A tryptophan on a β-strand is the landmark of this site on a ketosteroid isomerase homolog from Thiothrix. Acidic side chains lie nearby, and a proline-rich tail offers further surface for an 80-residue helical minibinder.

Target sequence: MMNSIEQTLYETLHGWYEAIHLHDLQTAADMLTPDFRIVEHTEILDKAELLARLEDGMAYGTQTSELVDFNAQSQGDFAWATLRNCEVWTPNDAEPPMDLEFVETVIFQYLDGRWLIAHYHATNTNPLPPPDTEA

Starting binder: SILEELKEILLELEEAENAEEAEKVKERFFEVLKNIKDDQEEAKKLVKKNKVFIIKKILQLLGGKTVSLVDLYKRIKKVV

Predicted complex (target, then binder):
């Protein structure tokens, strides 16, 4: 049943990213624990702070995610996963999409009969083209 | 000139290897960006064609997910 729990955790994280993709902030909020934290560079954001930034960003574009190499383990009401996340951010104007790639650690907690996302950290792994300094 | 300073910033950002270097170049970039005037078309074009590189390199070295990407995008878009 390890594969069954792992599939459920994958679907939880995927569902959270789909809610963000669809600009469904309420569904995204409902998938986070009340004490949710995310490590964002030099900041630690709580649930309300992350949701406010997501809402603000939704006015400017849309993100999609492809989750690969998902691996998860659980112990009781806690679970943890590692994955690679290939994100694309598409601005609302005619600007080209931006590809982002991350390796991520996610902590889940089982609450009220379902798994929720409790903590989140990601490291950007994108290779970059060189700048073009010709005017 | 602002154009030459922006070219220097792009090269410094390309060569940056850690968060401390990236933070210093990022601060300098946004300070110079504020000084671009409406009639400085070459400076605006240079920033515009390198917008993706600037954002992605900053995120690569300083970290951050899409919420940080959007913040950087907004700050650049206000000028170019």
């Amino acid at each position: 049943m390890m594969n069954s729990i792992e599939q459920t955790l994958y679907e939880t994280l995927h569902g959270w990213y789909e809610a963000i993709h669809l600009h469904d902030l309420q569904t995204a909020a409902d998938m986070l624990t009340p004490d949710f934290r995310i490590v964002e560079h030099t900041e630690i954001l709580d649930k309300a702070e992350l949701l406010a930034r997501l809402e603000d960003g939704m006015a400017y574009g849309t993100q999609t995610s492809e989750l690969v190499d998902f691996n998860a383990q659980s112990q009781g009401d806690f679970a943890w996963a590692t994955l690679r996340n290939c994100e694309v951010w598409t601005p609302n104007d005619a600007e080209p999409p931006m590809d982002l790639e991350f390796v991520e650690t996610v902590i889940f907690q089982y609450l009220d009969g379902r798994w929720l996302i409790a903590h989140y950290h990601a490291t950007n792994t994108n290779p970059l083209p060189p700048p073009d300094t010709e005017a | 000139s602002i154009l030459e300073e922006l070219k220097e910033i792009l090269l410094e950002l390309e060569e940056a290897e850690n968060a401390e270097e990236a933070e210093k170049v990022k601060e300098r970039f946004f300070e110079v960006l504020k000084n671009i005037k409406d009639d400085q078309e070459e400076a605006k074009k240079l920033v515009k064609k390198n917008k993706v590189f600037i954002i992605k390199k900053i995120l690569q070295l300083l970290g951050g997910k899409t919420v940080s990407l959007v913040d950087l995008y907004k700050r650049i878009k206000k000028v170019v």

All structures and binding effects here came from computation, not experiment. Changes always refer to the binder; residues in three-letter form are the target's unless I assign them to the binder.

At the start, the binder's fourth helix lay against that tryptophan, Trp89, and reached Glu40, Asp56 and Asp93. Its first and third helices met the tail between Leu128 and Glu134. Each mutant was made from the baseline, the best design up to that point, and compared with it.

Changing lysine 49 to tyrosine and leucine 69 to methionine gave a large predicted loss. The lysine had formed a salt bridge with Asp132, which tyrosine cannot do, and the leucine had rested on Trp89, Met98 and Leu100. No reliable pose emerged, so the new contacts were unknown.

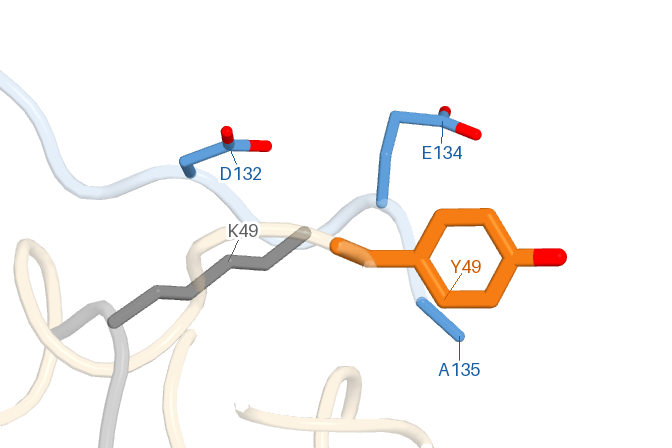
Lysine 49 to tyrosine, overlaid on the earlier pose near Asp132 and Glu134, with the old side chain gray, the new one orange and target residues blue. Throughout, dashed lines are the polar contacts of just the one model drawn; some don't hold up in repeat predictions, and the text doesn't count them.

With phenylalanine 53 to tryptophan and serine 68 to asparagine, the mutant ranked better and became the baseline. Phenylalanine had touched only Pro131, whereas tryptophan stretched from Leu128 to Pro131 and hydrogen-bonded to the Pro129 backbone. An indole plausibly suits this stretch, offering a broad face for prolines and an NH for a carbonyl. Position 68 lost its hydrogen bond to Glu40, but the binder's Thr66 picked one up.

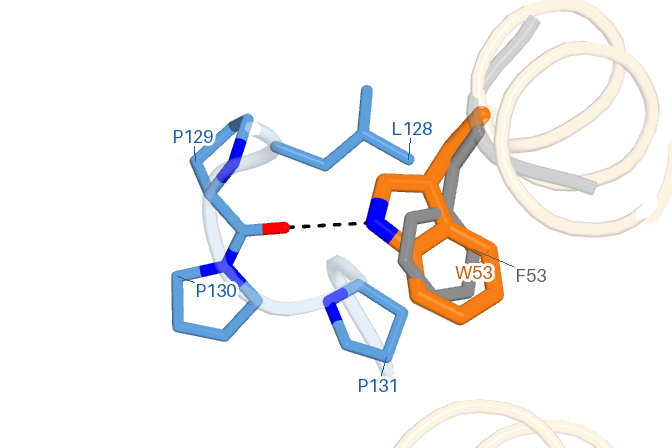
Phenylalanine 53 to tryptophan, beside Leu128, Pro129, Pro130 and Pro131.

Threonine 66 to tyrosine, valine 67 to proline and lysine 74 to serine together ranked far worse. Tyrosine reached Ile20, Leu54, Gln63 and Trp89 but gave up the hydrogen bonds to Glu40. Proline, which has no amide hydrogen, lost the valine's backbone bonds, and serine lost the salt bridge to Asp56. The new packing apparently did not repay these polar contacts.

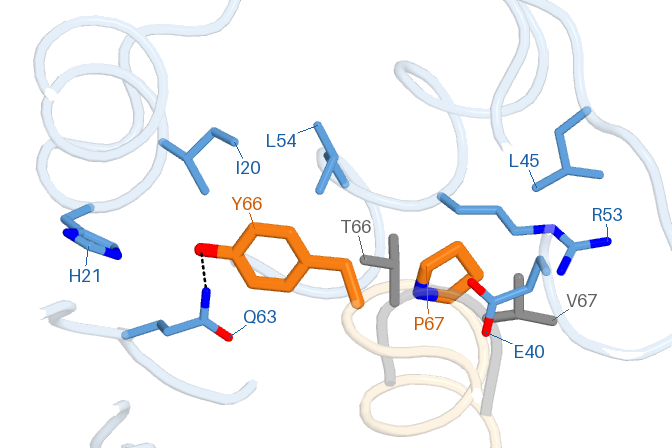
Threonine 66 to tyrosine and valine 67 to proline, with Ile20, Glu40, Arg53 and Leu54.

A mutant carrying tyrosine 73 to asparagine and lysine 77 to tyrosine was much less likely to bind, by the model, and could not be placed with confidence. The original ring had covered Trp89 and Pro91 while hydrogen-bonding to Asp93, and the lysine had paired with Asp93 and Glu95. Losing both packing and charge at one loop was a likely cause.

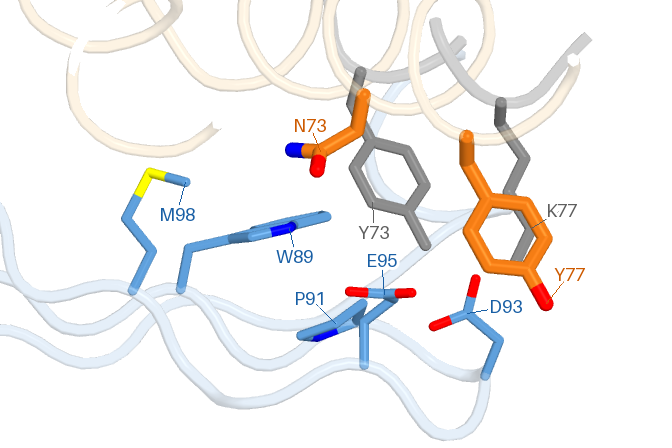
Tyrosine 73 to asparagine and lysine 77 to tyrosine, near Trp89, Pro91, Asp93 and Glu95.

Glutamate 42 to lysine, lysine 49 to glutamine and valine 67 to isoleucine were expected to reduce affinity. Position 42 only grazed Ala135 either way. Glutamine bonded to the tail's backbone but could not keep the Asp132 salt bridge. Isoleucine shifted toward Arg53 and Leu54, and both it and the binder's Thr66 lost their bonds to Glu40.

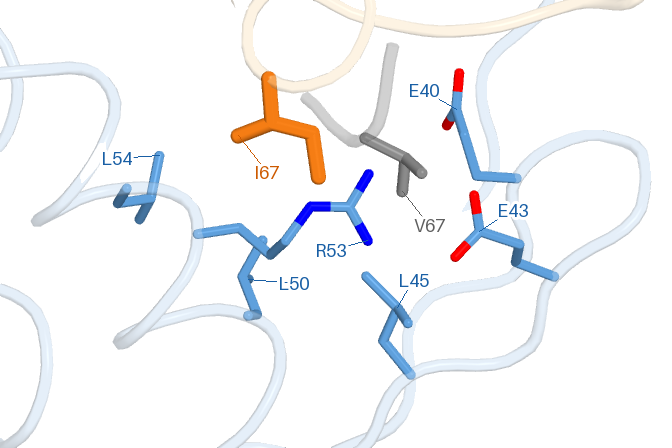
Valine 67 to isoleucine, among Glu40, Leu45, Arg53 and Leu54.

A large predicted loss followed glutamine 60 to serine, leucine 61 to serine and leucine 62 to proline. The backbone of Asn126 lost its bond from position 60, and His41 lost its bonds to the main chain at 61 and 62. Proline may have distorted the end of the third helix, since contacts just downstream also went.

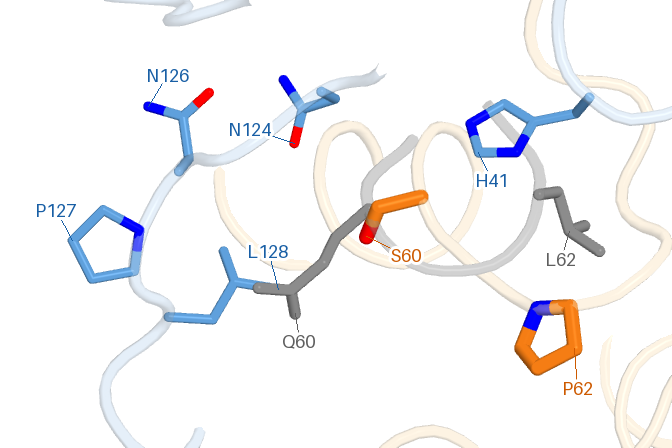
Glutamine 60 to serine and leucine 62 to proline, near His41, Asn124 and Asn126.

Combining leucine 46 to arginine, leucine 69 to histidine and lysine 77 to methionine ranked far worse, with no dependable pose. The leucines had packed against Thr133 and Trp89, where polar replacements may fit poorly. Methionine also removed the charge facing Asp93 and Glu95.

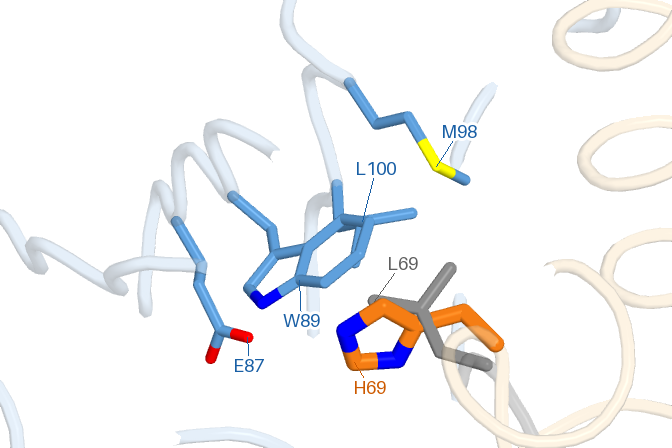
Leucine 69 to histidine, with Glu87, Trp89, Met98 and Leu100.

Lysine 57 to alanine, glutamine 60 to lysine and leucine 62 to alanine made binding less likely, by the model. Alanine at 57 still touched Leu128, and the new lysine kept the bond to Asn126. Position 62 lost its backbone bond to His41, however, and the binder's Thr66 lost its backbone bond to Glu40, hinting at a small shift in seating.

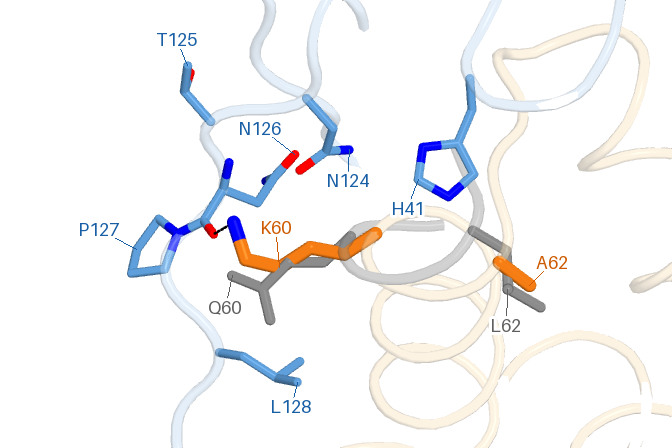
Glutamine 60 to lysine and leucine 62 to alanine, near His41, Asn124 and Asn126.

For lysine 7 to proline, lysine 49 to phenylalanine and lysine 77 to histidine, the prediction was a large loss. No pose could be trusted. Position 7 had hardly met the target, but proline could disrupt the first helix, and the other changes removed salt bridges to Asp132, Asp93 and Glu95.

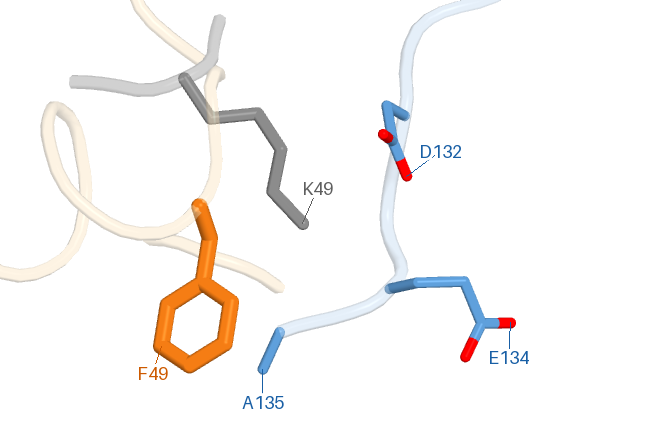
Lysine 49 to phenylalanine, overlaid on the earlier pose beside Asp132, Glu134 and Ala135.

Glutamate 14 to tyrosine, lysine 51 to methionine and glutamine 60 to lysine produced a predicted gain, and all were carried forward. Tyrosine added Pro129 to the glutamate's contacts with Pro130 and Pro131, consistent with aromatic rings stacking well on prolines. Methionine packed against Glu95, whose salt bridge passed to the binder's Lys48. Position 60 kept its bond to Asn126.

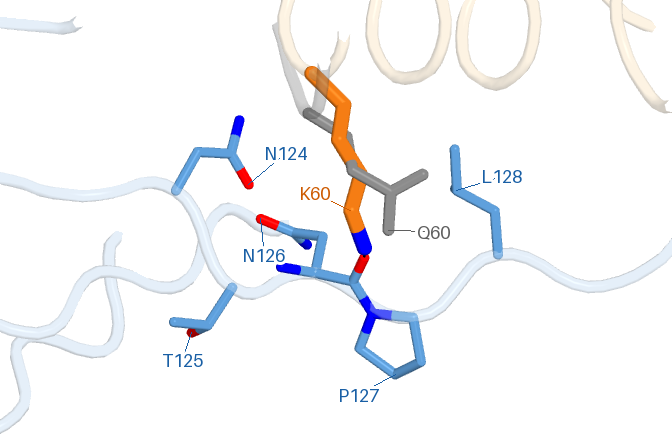
Glutamine 60 to lysine, alongside the target segment from Asn124 to Leu128.

The mutant with leucine 11 to threonine and lysine 56 to arginine ranked worse. Threonine largely withdrew from Thr133. Arginine retained the charge but moved its hydrogen bond from the backbone of Asp99 to that of Pro127, suggesting that lysine's particular reach mattered.

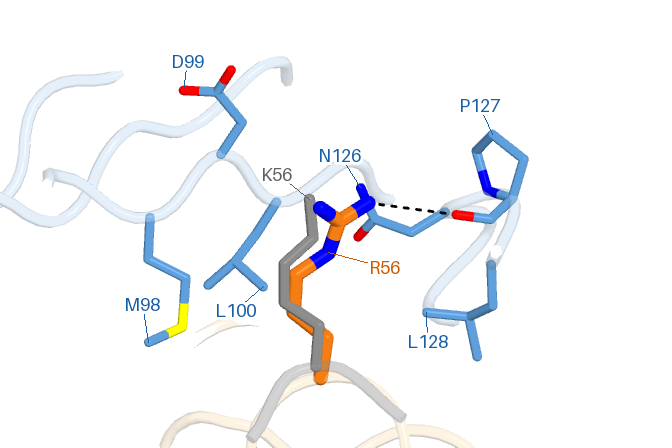
Lysine 56 to arginine, with Met98, Asp99, Pro127 and Leu128.

Methionine 51 to glutamine, lysine 56 to serine and leucine 61 to histidine were expected to reduce affinity sharply. Glutamine and histidine only brushed Glu95 and His41, respectively, and serine was apparently too short to reach the Asp99 backbone. The binder's Thr66 also let go of Glu40.

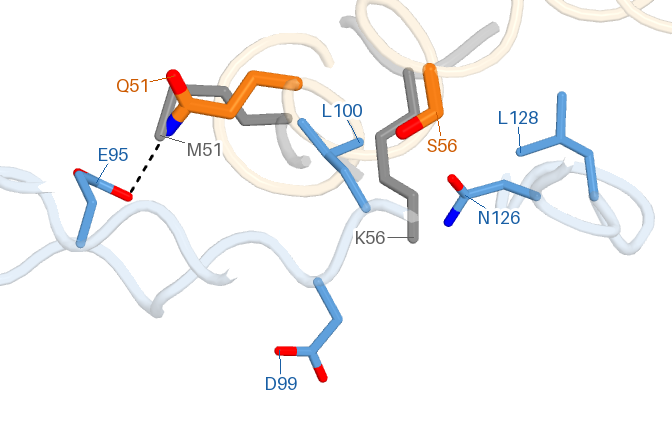
Lysine 56 to serine and methionine 51 to glutamine, near Glu95, Asp99 and Leu100.

Introducing lysine 57 to alanine, leucine 59 to isoleucine and leucine 61 to lysine ranked better, giving a new baseline. Isoleucine settled against Leu100 and Asn124, which leucine had only skimmed, so its branching may have fitted better. Alanine kept Leu128, and the binder's Tyr14 and Trp53 gained contact with it. Position 61 lost its backbone bond to His41, evidently a tolerable cost.

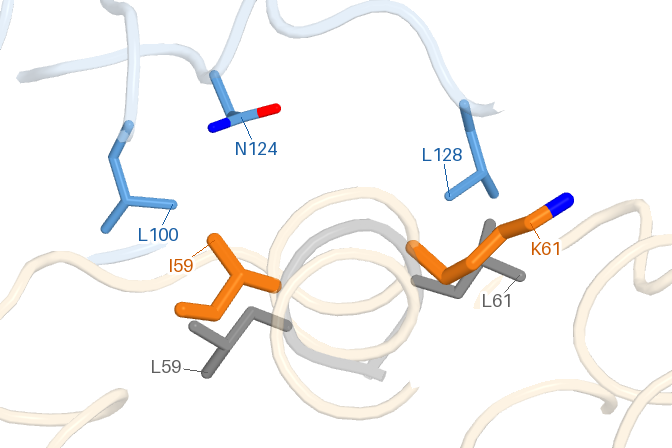
Leucine 59 to isoleucine and leucine 61 to lysine, with Leu100, Asn124 and Leu128.

Alanine 57 to valine, leucine 69 to isoleucine and lysine 74 to arginine amounted to a predicted loss. Valine and isoleucine kept their predecessors' partners. Arginine stayed on Tyr60 but missed the salt bridge with Asp56, the clearest visible cost, although altered packing could also have contributed.

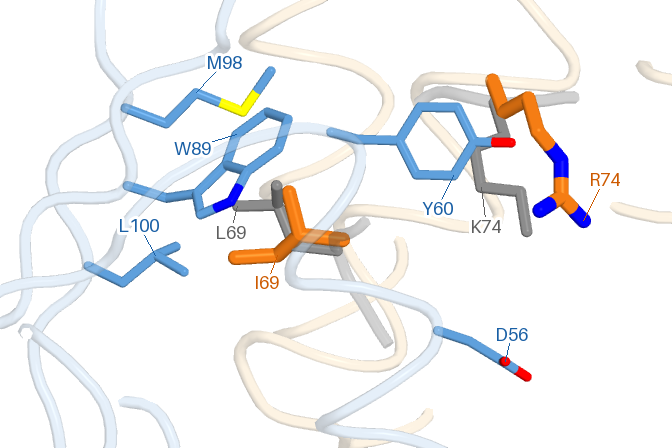
Leucine 69 to isoleucine and lysine 74 to arginine, with Asp56, Tyr60, Trp89 and Met98.

Leucine 11 to lysine, lysine 37 to serine and leucine 62 to alanine were expected to enhance affinity, and this mutant became the baseline. Position 11 left Pro131 and Thr133, while 37 had no stable contact before or after. The backbone at 62 now bonded to Thr42, and that of the binder's Gly64 to Glu43, perhaps because the helix end sat closer. Alanine at 57 and 62 and lysine at 60 had ranked worse when introduced together, yet all were now in the baseline, so their effects seemed to depend on context.

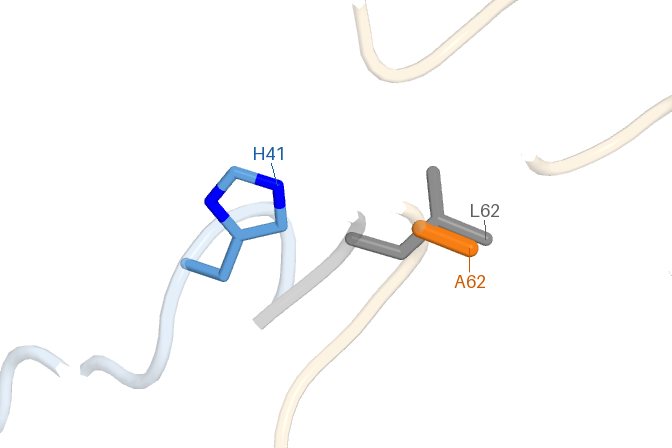
Leucine 62 to alanine, next to His41.

With lysine 60 to glutamine and valine 67 to serine, binding was far less likely, by the model. Glutamine kept the backbone bond to Asn126 but lost the one to Asn124. Serine still touched Arg53 but lost the backbone bond to it, along with the packing on Glu43 and Leu45, probably for lack of nonpolar bulk.

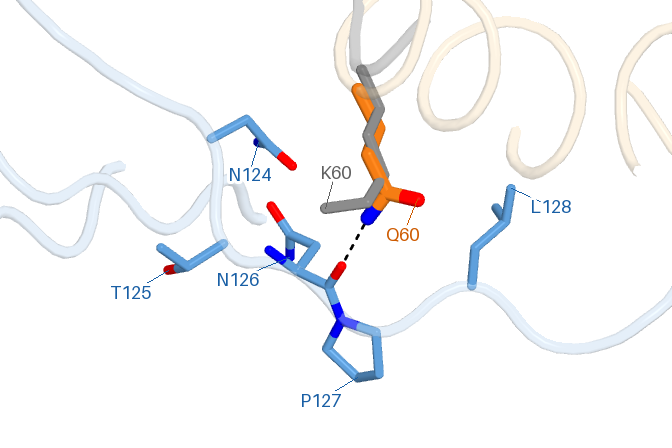
Lysine 60 to glutamine, beside Asn124, Asn126 and Leu128.

Tyrosine 14 to phenylalanine, asparagine 50 to arginine and threonine 66 to glutamate ranked far worse. Phenylalanine preserved the tail packing, and arginine formed a salt bridge with Asp132 as the binder's Lys49 lost its own. Glutamate gave up the threonine's bonds to Glu40 and sat close to both Glu40 and Glu87, making repulsion a likely penalty despite a new bond to Tyr120.

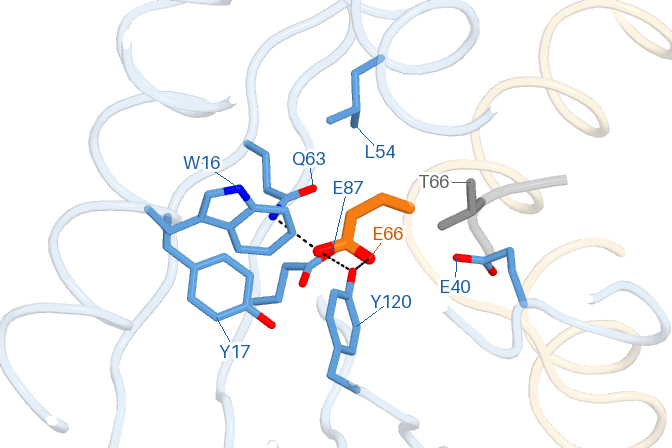
Threonine 66 to glutamate, among Glu40, Gln63, Glu87 and Tyr120.

Tyrosine 14 to lysine, tryptophan 53 to phenylalanine and isoleucine 59 to leucine brought a large predicted loss. Lysine held only Pro131. Phenylalanine lost Leu128, Pro130 and the hydrogen bond to Pro129, while leucine lost Asn124. Reduced coverage of the tail was the most plausible explanation.

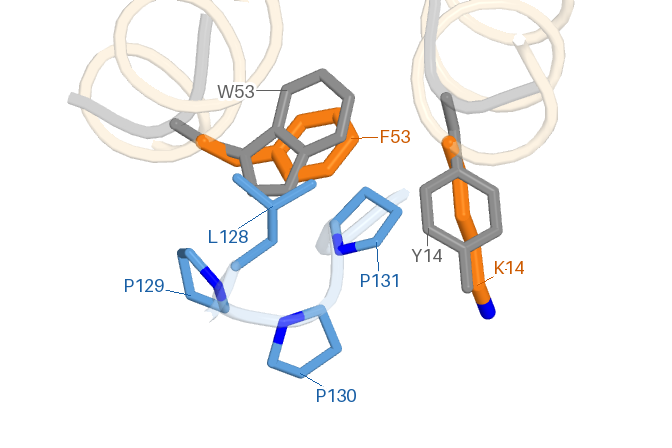
Tryptophan 53 to phenylalanine and tyrosine 14 to lysine, against Leu128, Pro129, Pro130 and Pro131.

The best design overall was the one that added lysine 11, serine 37 and alanine 62 to the earlier retained changes. It ranked far better than the start, and its interface was predicted with confidence.

Final binder: SILEELKEILKELYEAENAEEAEKVKERFFEVLKNISDDQEEAKKLVKKNMVWIIKAIIKKAGGKTVNLVDLYKRIKKVV

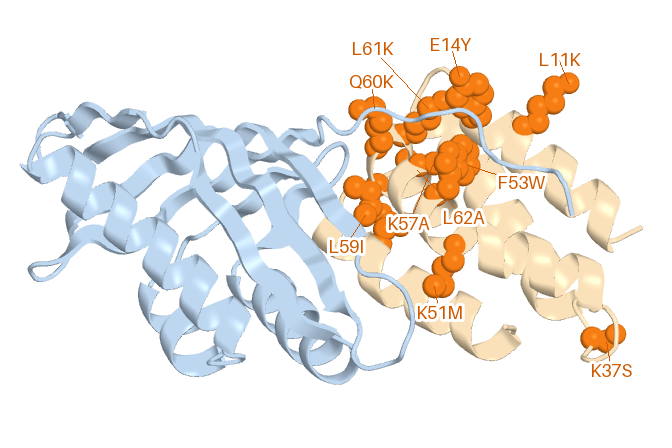
The final complex, with the target pale blue, the binder pale orange and side chains that differ from the start as orange spheres.

Since changes always came in groups, the preferences at single positions remain inferences. The predictions favor aromatic rings along the Leu128 to Pro131 tail, with tyrosine at binder position 14 and tryptophan at 53. They favor leucine 69 and tyrosine 73 on Trp89, isoleucine 59 on Leu100, and threonine 66 with valine 67 beside Glu40 and Arg53. Lysines at 49, 74 and 77 supply charge for Asp132, Asp56 and the Asp93–Glu95 loop, while those at 56 and 60 reach the target's backbone. Alanine at 62 appears to suit the close approach to Thr42. By the model, a binder should avoid replacing those lysines, even with arginine at 56 or 74, putting an acid or a large ring at 66, or placing proline in the contacting helices.